The target was a DUF3426 domain-containing protein from unclassified Candidatus Omnitrophota.

Target sequence: MDFESFPDIENFQKLPHQVLIKGGVPSYESGKGAELRGIVINNIGNQIGQLRVHLVLFDENRIPVFSTSAVPEPSVLPQGGIGAFMFELKDYPKAIEDHYLYTSWRFQDE

Starting minibinder sequence: MTIREIVRSAVEKAKGKPFFQLQLIARNDDGRLVNVQLVLIPGRKLSVRVSTRSSDDEVEVDPDDIDAILAFLEKFNLTTPVSFYEQ

In silico complex, binder last:
């Protein structure tokens, strides 16, 4: 009863009901190595926890060359909550040509 | 769309992409929300993950083996898609 389903109406589809990642652009300007920073936004109608951000790095031939993960701060997000994450990339031996981010999480009672 | 149709469509769209994911929120037969996630990275098997408030289950399967994907998902008694997002 207290959970709403989304019918197929256009107004409910204007805001995606998902865990969103914003940012995540590598920074190489320091001369000390690469960093990748961003935020996770909980745009789901429920609290989530066990939140982790996964990073996959690719070379120029679309071959995945590294995978890692980080726990955002905070890692339990109420509806509308935001967590920040960061990856330090300075020890990777290959040039990073591309990257993708995705989350893992589960519903958590408030 | 049914959960079966969403998953079949996602697996088809994943082919040839440098990265693919599906985030699917569904209800089970108890009405509780369940998170379903598919992730495909080239050169790796398809990761299919189902997480509830109390459990987190993941398998890696051949992305061409839709029957294995659907058989895994049937264990969780999913009934109603609530929302989904593809990337």
């Amino acid at each position: 009863m207290d959970f709403e389903s989304f019918p197929d109406i256009e107004n409910f589809q204007k805001l995606p009901h998902q865990v969103l990642i914003k940012g995540g652009v590598p920074s190489y300007e320091s001369g000390k190595g690469a960093e990748l920073r961003g935020i996770v936004i909980n745009n789901i109608g429920n609290q989530i926890g066990q939140l982790r951000v996964h990073l996959v790095l690719f070379d120029e031939n679309r071959i995945p060359v590294f995978s890692t993960s980080a726990v955002p701060e905070p890692s339990v997000l109420p509806q509308g909550g935001i967590g920040a994450f960061m990856f330090e990339l300075k020890d990777y031996p290959k040039a990073i040509e591309d990257h993708y981010l995705y989350t893992s999480w589960r519903f958590q009672d408030e | 769309m049914t959960i079966r149709e969403i998953v079949r469509s996602a697996v088809e769209k994943a082919k040839g992409k440098p990265f693919f994911q599906l985030q699917l929120i569904a209800r089970n037969d108890d009405g509780r929300l369940v998170n379903v996630q598919l992730v495909l990275i080239p050169g790796r098997k398809l990761s299919v993950r189902v997480s509830t408030r109390s459990s987190d289950d993941e398998v890696e399967v051949d992305p061409d083996d839709i029957d294995a994907i659907l058989a895994f998902l049937e264990k969780f008694n999913l009934t109603t898609p609530v929302s989904f997002y593809e990337q």

Every structure and outcome described here was predicted by computation, not measured in an experiment.

## Trial 1: R49L

Arg49, on the binder's third strand, lay against target Ser104 and hydrogen-bonded to the Trp105 backbone. With R49L, predicted affinity was neither gained nor lost. Leucine only grazed Ser104 and could not form the bond, while binder Arg32 gained a salt bridge to target Asp109. The bond was apparently dispensable, and the starting design remained the baseline.

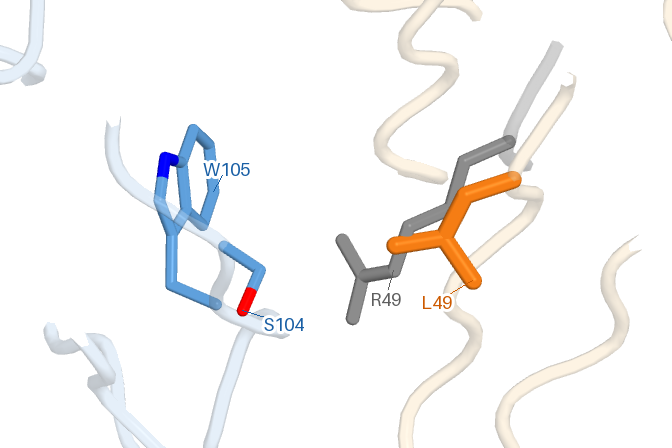
R49L is shown near target Ser104 and Trp105, with the old side chain gray, the new one orange and target residues blue. Each close-up shows one of several predicted models, with close polar atoms joined by dashes; only those that persist from model to model count as bonds in the text.

## Trial 2: P18D and V82A

Binder loop residue Pro18 rested against target Arg62 and Tyr100, while Val82, on the fifth strand, had no lasting target contact. For P18D with V82A, the prediction was no difference. Asp18 formed a salt bridge with Arg62 but left Tyr100, perhaps an even exchange. Ala82 stayed clear of the target.

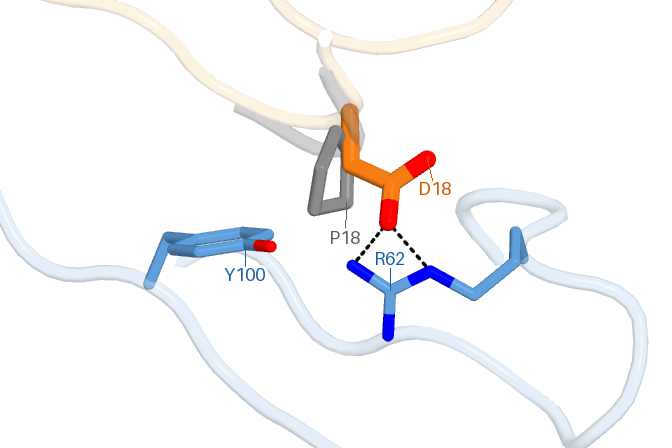
P18D is shown with target Arg62 and Tyr100.

## Trial 3: I25Y

Ile25, on the binder's first strand, nestled against target Ile44, Trp105 and Phe107. Compared with the baseline, the binder carrying I25Y showed a large loss of predicted affinity. Tyrosine touched His17 and Ile44 but neither Trp105 nor Phe107. Binder Asn35 also lost its bond to the Trp105 backbone and met Phe107. The long, polar-tipped ring probably could not fit the hydrophobic cluster as compact isoleucine had, and it was discarded.

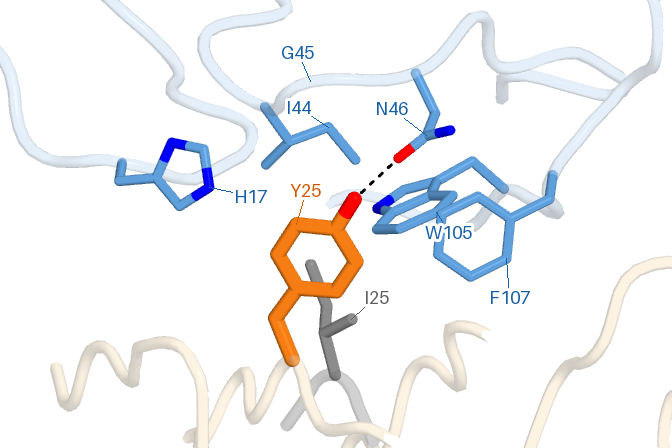
I25Y is shown among target His17, Ile44, Trp105 and Phe107.

## Trial 4: P18E

Binder Pro18, which contacted target Arg62 and Tyr100, was next replaced alone. The P18E form was predicted to perform on a par with the baseline. Glutamate made a salt bridge to Arg62 without proline's packing, and binder Phe19 shifted from target Tyr102 to Phe58. As with aspartate, the charge pair seemed only to offset what was lost.

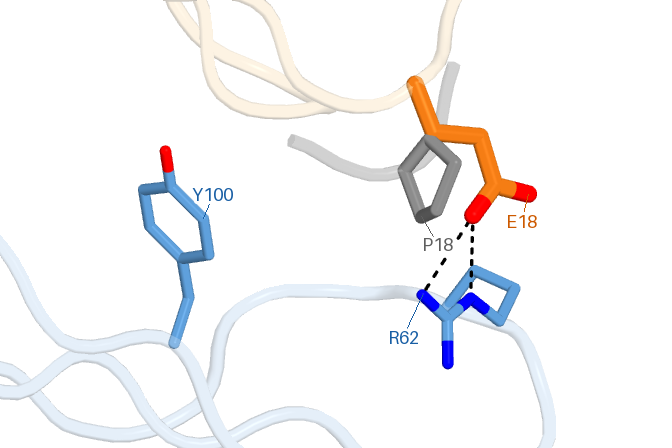
P18E is shown beside target Arg62 and Tyr100.

## Trial 5: Q21F and L33V

On the binder's first strand, Gln21 brushed target Leu101 and Tyr102; on the second, Leu33 leaned on target Phe107. Q21F and L33V together left predicted affinity essentially unchanged. Phe21 settled against Tyr102, Val33 still reached Phe107, and binder Gln23 gained a hydrogen bond to target Trp105. Either both replacements mattered little or their effects cancelled.

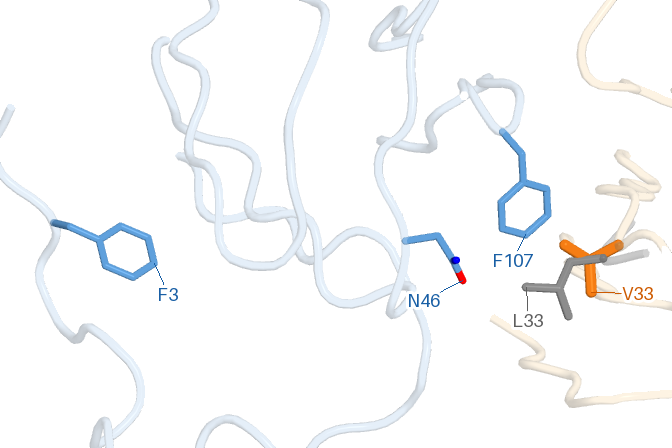
L33V is shown near target Phe3, Asn46 and Phe107.

## Trial 6: V39I

Val39, on the binder's second strand, sat against target Tyr102. For V39I, the computed verdict was no difference. Isoleucine kept that contact, while binder Ser51 drew away from target Arg106. The extra carbon found no new partner, suggesting that either branched side chain sufficed.

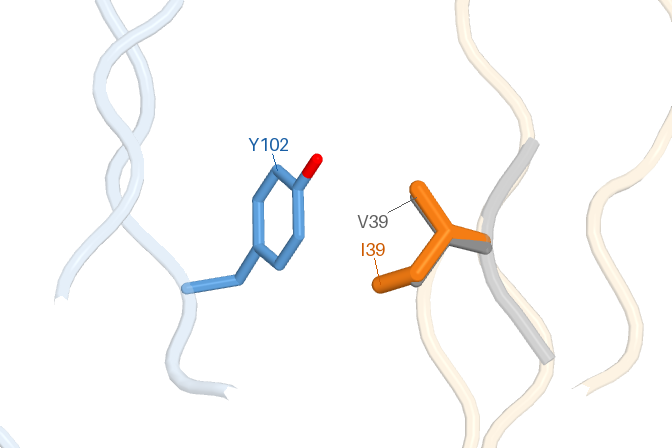
V39I is shown with target Tyr102.

## Trial 7: F19W

Phe19, on the binder's first strand, lay against target Tyr100 and Tyr102. Relative to the baseline, the F19W binder showed no change in predicted affinity. Tryptophan kept Tyr100 and reached Phe58, Arg62 and Asp98, but left Tyr102. Target Tyr100 also lost binder Pro18 and gained Ile41. The larger ring seemed to redistribute the packing without improving it.

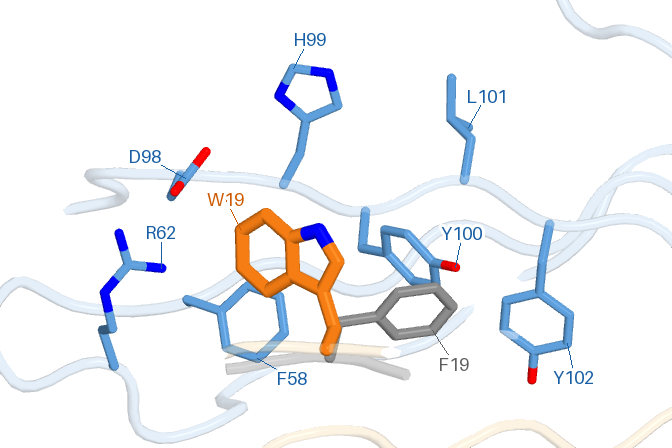
F19W is shown among target Phe58, Arg62, Asp98, Tyr100 and Tyr102.

## Trial 8: V34L

Val34, on the binder's second strand, only skimmed target Phe107. The V34L form was expected to bind about as well as the baseline. Leucine came no closer. Elsewhere, binder Ser54 gained a backbone hydrogen bond with target Arg106, and binder Arg49 slipped off target Ser104. Because strand residues alternate in direction, position 34 probably faced away from the interface used by positions 33 and 35.

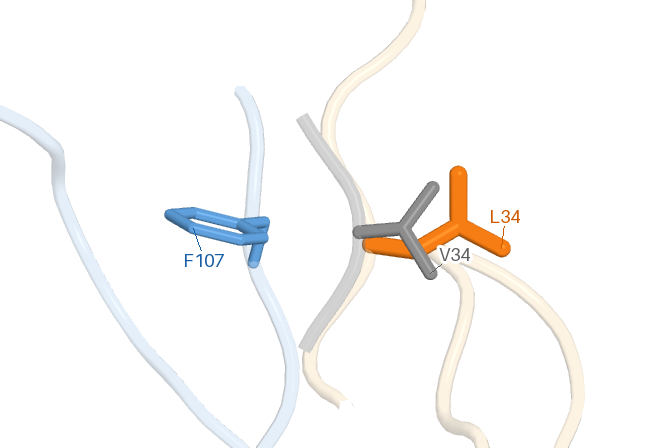
V34L is shown near target Phe107.

## Trial 9: N35S and R53L

Asn35, on the binder's second strand, touched target Trp105 and hydrogen-bonded to its backbone. Binder loop residue Arg53 lay along target Phe107 and formed a salt bridge with Asp109. As a result of N35S and R53L, predicted affinity was lost. Ser35 touched Trp105 and Phe107, and Leu53 touched Phe107, Gln108 and Asp109, but both polar links were gone. Binder Ile41 and Arg49 also lost packing. Placing leucine beside an acidic group may have been costly, although the two replacements could not be separated. Both were dropped.

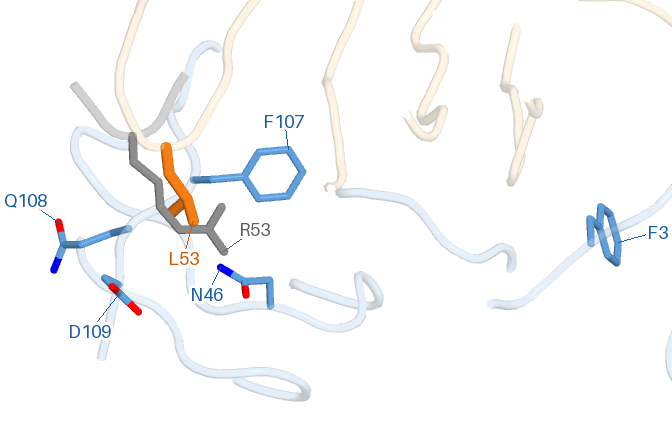
R53L is shown with target Phe107, Gln108 and Asp109.

## Trial 10: F19Y

This trial returned to binder Phe19, which touched target Tyr100 and Tyr102. For F19Y, the prediction was again no difference. Tyrosine contacted Phe58 and Tyr100 and hydrogen-bonded to Asp98, but left Tyr102. Binder Gln21 gained a bond to target Tyr100, which Pro18 no longer touched. All three aromatic residues kept Tyr100, suggesting that the choice of ring mattered little.

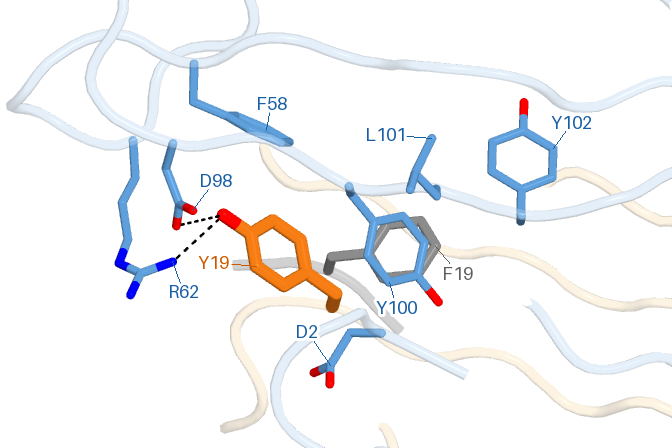
F19Y is shown among target Phe58, Asp98, Tyr100 and Tyr102.

## Trial 11: S55H

Ser55, in a binder loop, made only glancing contact with target Arg106. Compared with the baseline, the S55H binder showed no change in modelled affinity. Histidine was just as peripheral, and binder Arg49 lost its contact with target Ser104. The position was probably too far out to matter.

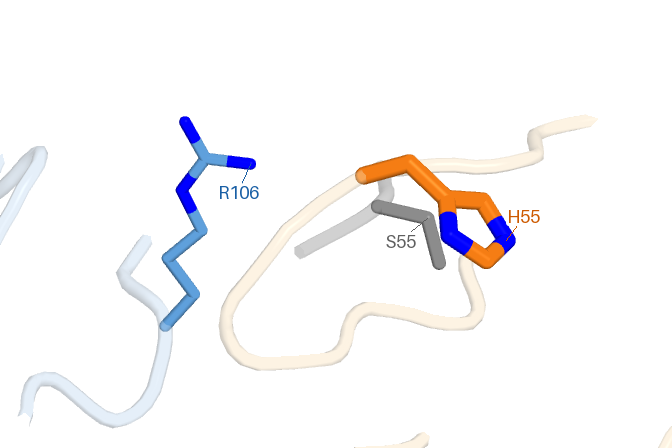
S55H is shown near target Arg106.

## Trial 12: S51A and S54K

Ser51, on the binder's third strand, rested against target Arg106, which binder loop residue Ser54 only brushed. The form carrying S51A and S54K was predicted to perform better than the baseline, and took its place. Ala51 and Lys54 met Arg106 much as the serines had, while binder Gln23 gained hydrogen bonds to target Trp105 and the Thr103 backbone. The local contacts did not explain the gain, and neither replacement could be credited alone.

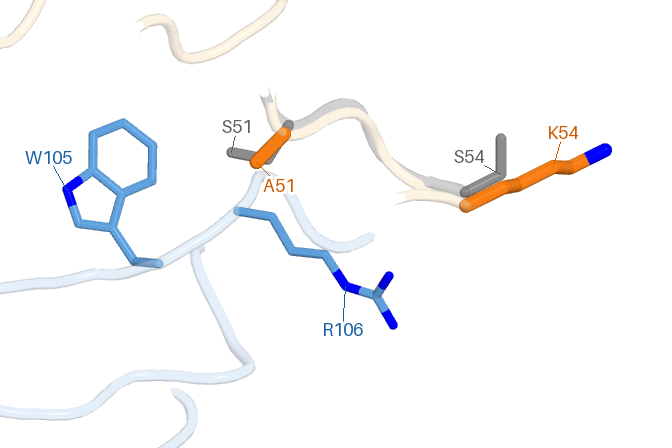
S51A and S54K are shown near target Trp105 and Arg106.

## Trial 13: R44E

In the new baseline, binder loop residue Arg44 only grazed target Pro64. With R44E, predicted affinity was neither gained nor lost. Glutamate made no persistent target contact. Tolerance of a charge reversal suggested that this position contributed little, and arginine was retained.

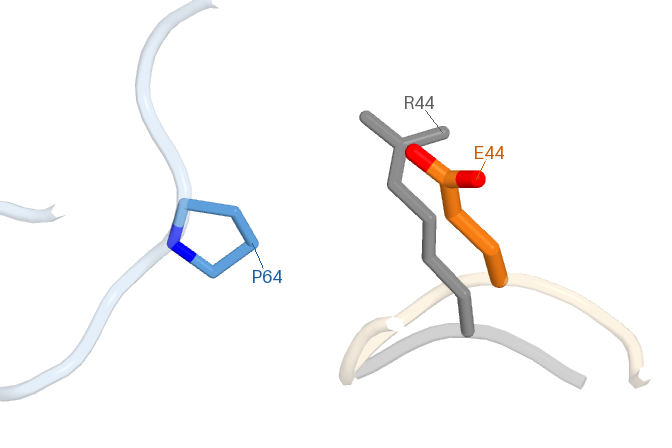
R44E is shown near target Pro64.

## Trial 14: P42R

Binder loop residue Pro42 lightly touched target Phe58 and Pro64. For P42R, the computed verdict was better. Arginine hydrogen-bonded to the backbone of target Arg62, and binder Pro18 gained contact with Phe58. A long side chain able to donate hydrogen bonds plausibly reached backbone that proline could not, though removing proline may also have relaxed the loop. P42R joined S51A and S54K in the baseline.

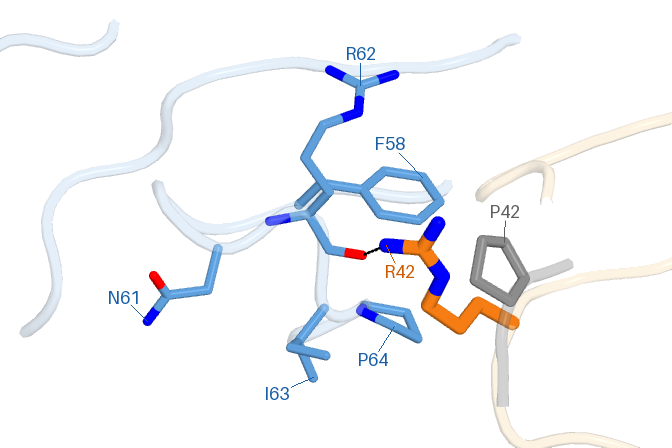
P42R is shown with target Phe58, Arg62 and Pro64.

## Trial 15: R49Q

Binder Arg49 still hydrogen-bonded to the backbone of target Trp105. Relative to the baseline, the R49Q binder showed no change in predicted affinity. Glutamine merely brushed Ser104, and binder Gln23 lost its bonds to target Thr103 and Trp105. Binder Phe19 gained contact with target Phe58, and binder Gln87 bonded to the target's Leu101 backbone. As with leucine, arginine's bond appeared expendable.

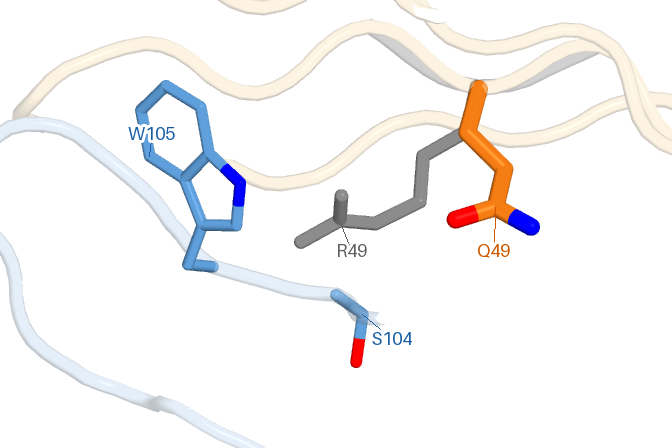
R49Q is shown near target Ser104 and Trp105.

## Trial 16: Y85S

Tyr85, on the binder's fifth strand, lay against target Gln18. The Y85S form was predicted to perform on a par with the baseline. Serine scarcely reached Gln18, but binder Gln23 moved against Gln18 and Trp105, giving up its hydrogen bonds to Thr103 and Trp105. That rearrangement may have compensated for the missing ring.

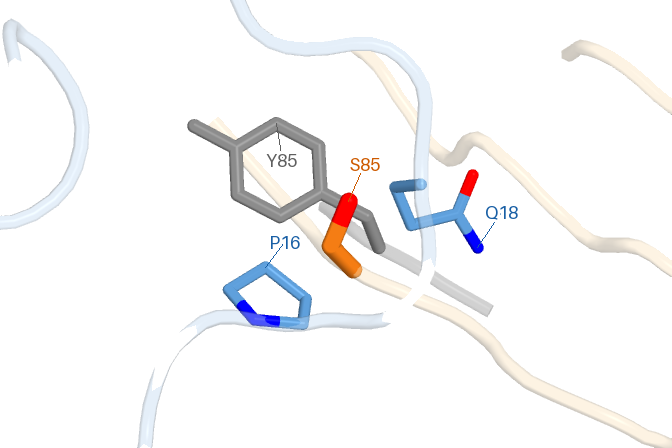
Y85S is shown near target Pro16 and Gln18.

## Trial 17: N35Q

Binder Asn35 contacted target Trp105 and hydrogen-bonded to its backbone. N35Q left predicted affinity about where it was. The longer glutamine kept the contact but not the bond, and binder Ala51 lost touch with target Arg106. The bond therefore seemed inessential, hinting that the loss in trial 9 came from R53L or from serine's small size.

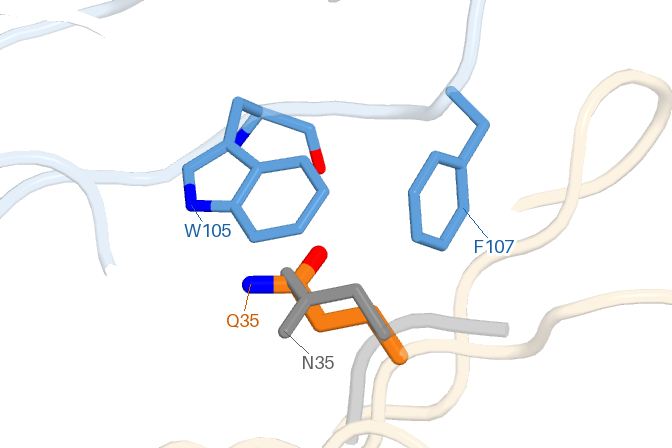
N35Q is shown beside target Trp105 and Phe107.

## The resulting design

The best design carried P42R, S51A and S54K. It had a confidently modelled interface and was predicted to bind better than the starting design.

Final sequence: MTIREIVRSAVEKAKGKPFFQLQLIARNDDGRLVNVQLVLIRGRKLSVRVATRKSDDEVEVDPDDIDAILAFLEKFNLTTPVSFYEQ

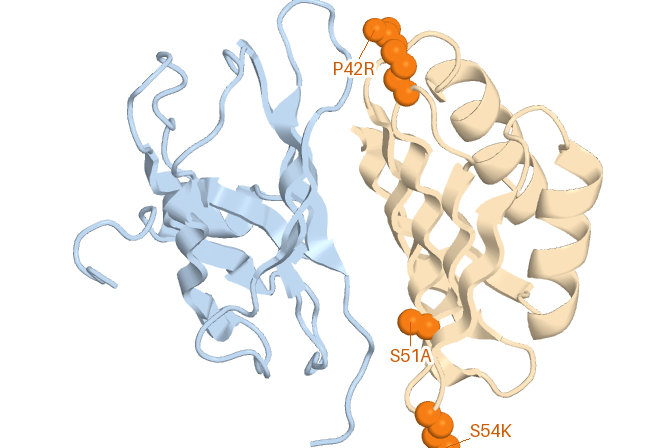
The final complex is shown with the target pale blue, the binder pale orange and the side chains that differ from the start as orange spheres.

The predictions favored a compact hydrophobic residue at binder position 25, set against target Ile44, Trp105 and Phe107, with Leu33 alongside. Binder Phe19, Val39 and Ile41 covered the target patch formed by Tyr100, Tyr102, Val56 and Pro64. Any tested aromatic served at position 19, and valine or isoleucine at 39.

Around this packing, the models favored Arg42 reaching the backbone of target Arg62, and Ala51 with Lys54, tested only as a pair, near target Arg106. Binder Gln37 bonded to the target's Thr103 backbone throughout the retained designs' listed start and end points but was never varied, and Arg53 paired with target Asp109. The hydrogen bonds from binder positions 23, 35 and 49 appeared replaceable.

The predictions argued most strongly against tyrosine at binder position 25, and also against combining Ser35 with Leu53. Acidic residues at position 18 and larger side chains at the marginal positions 34 and 55 brought no predicted benefit.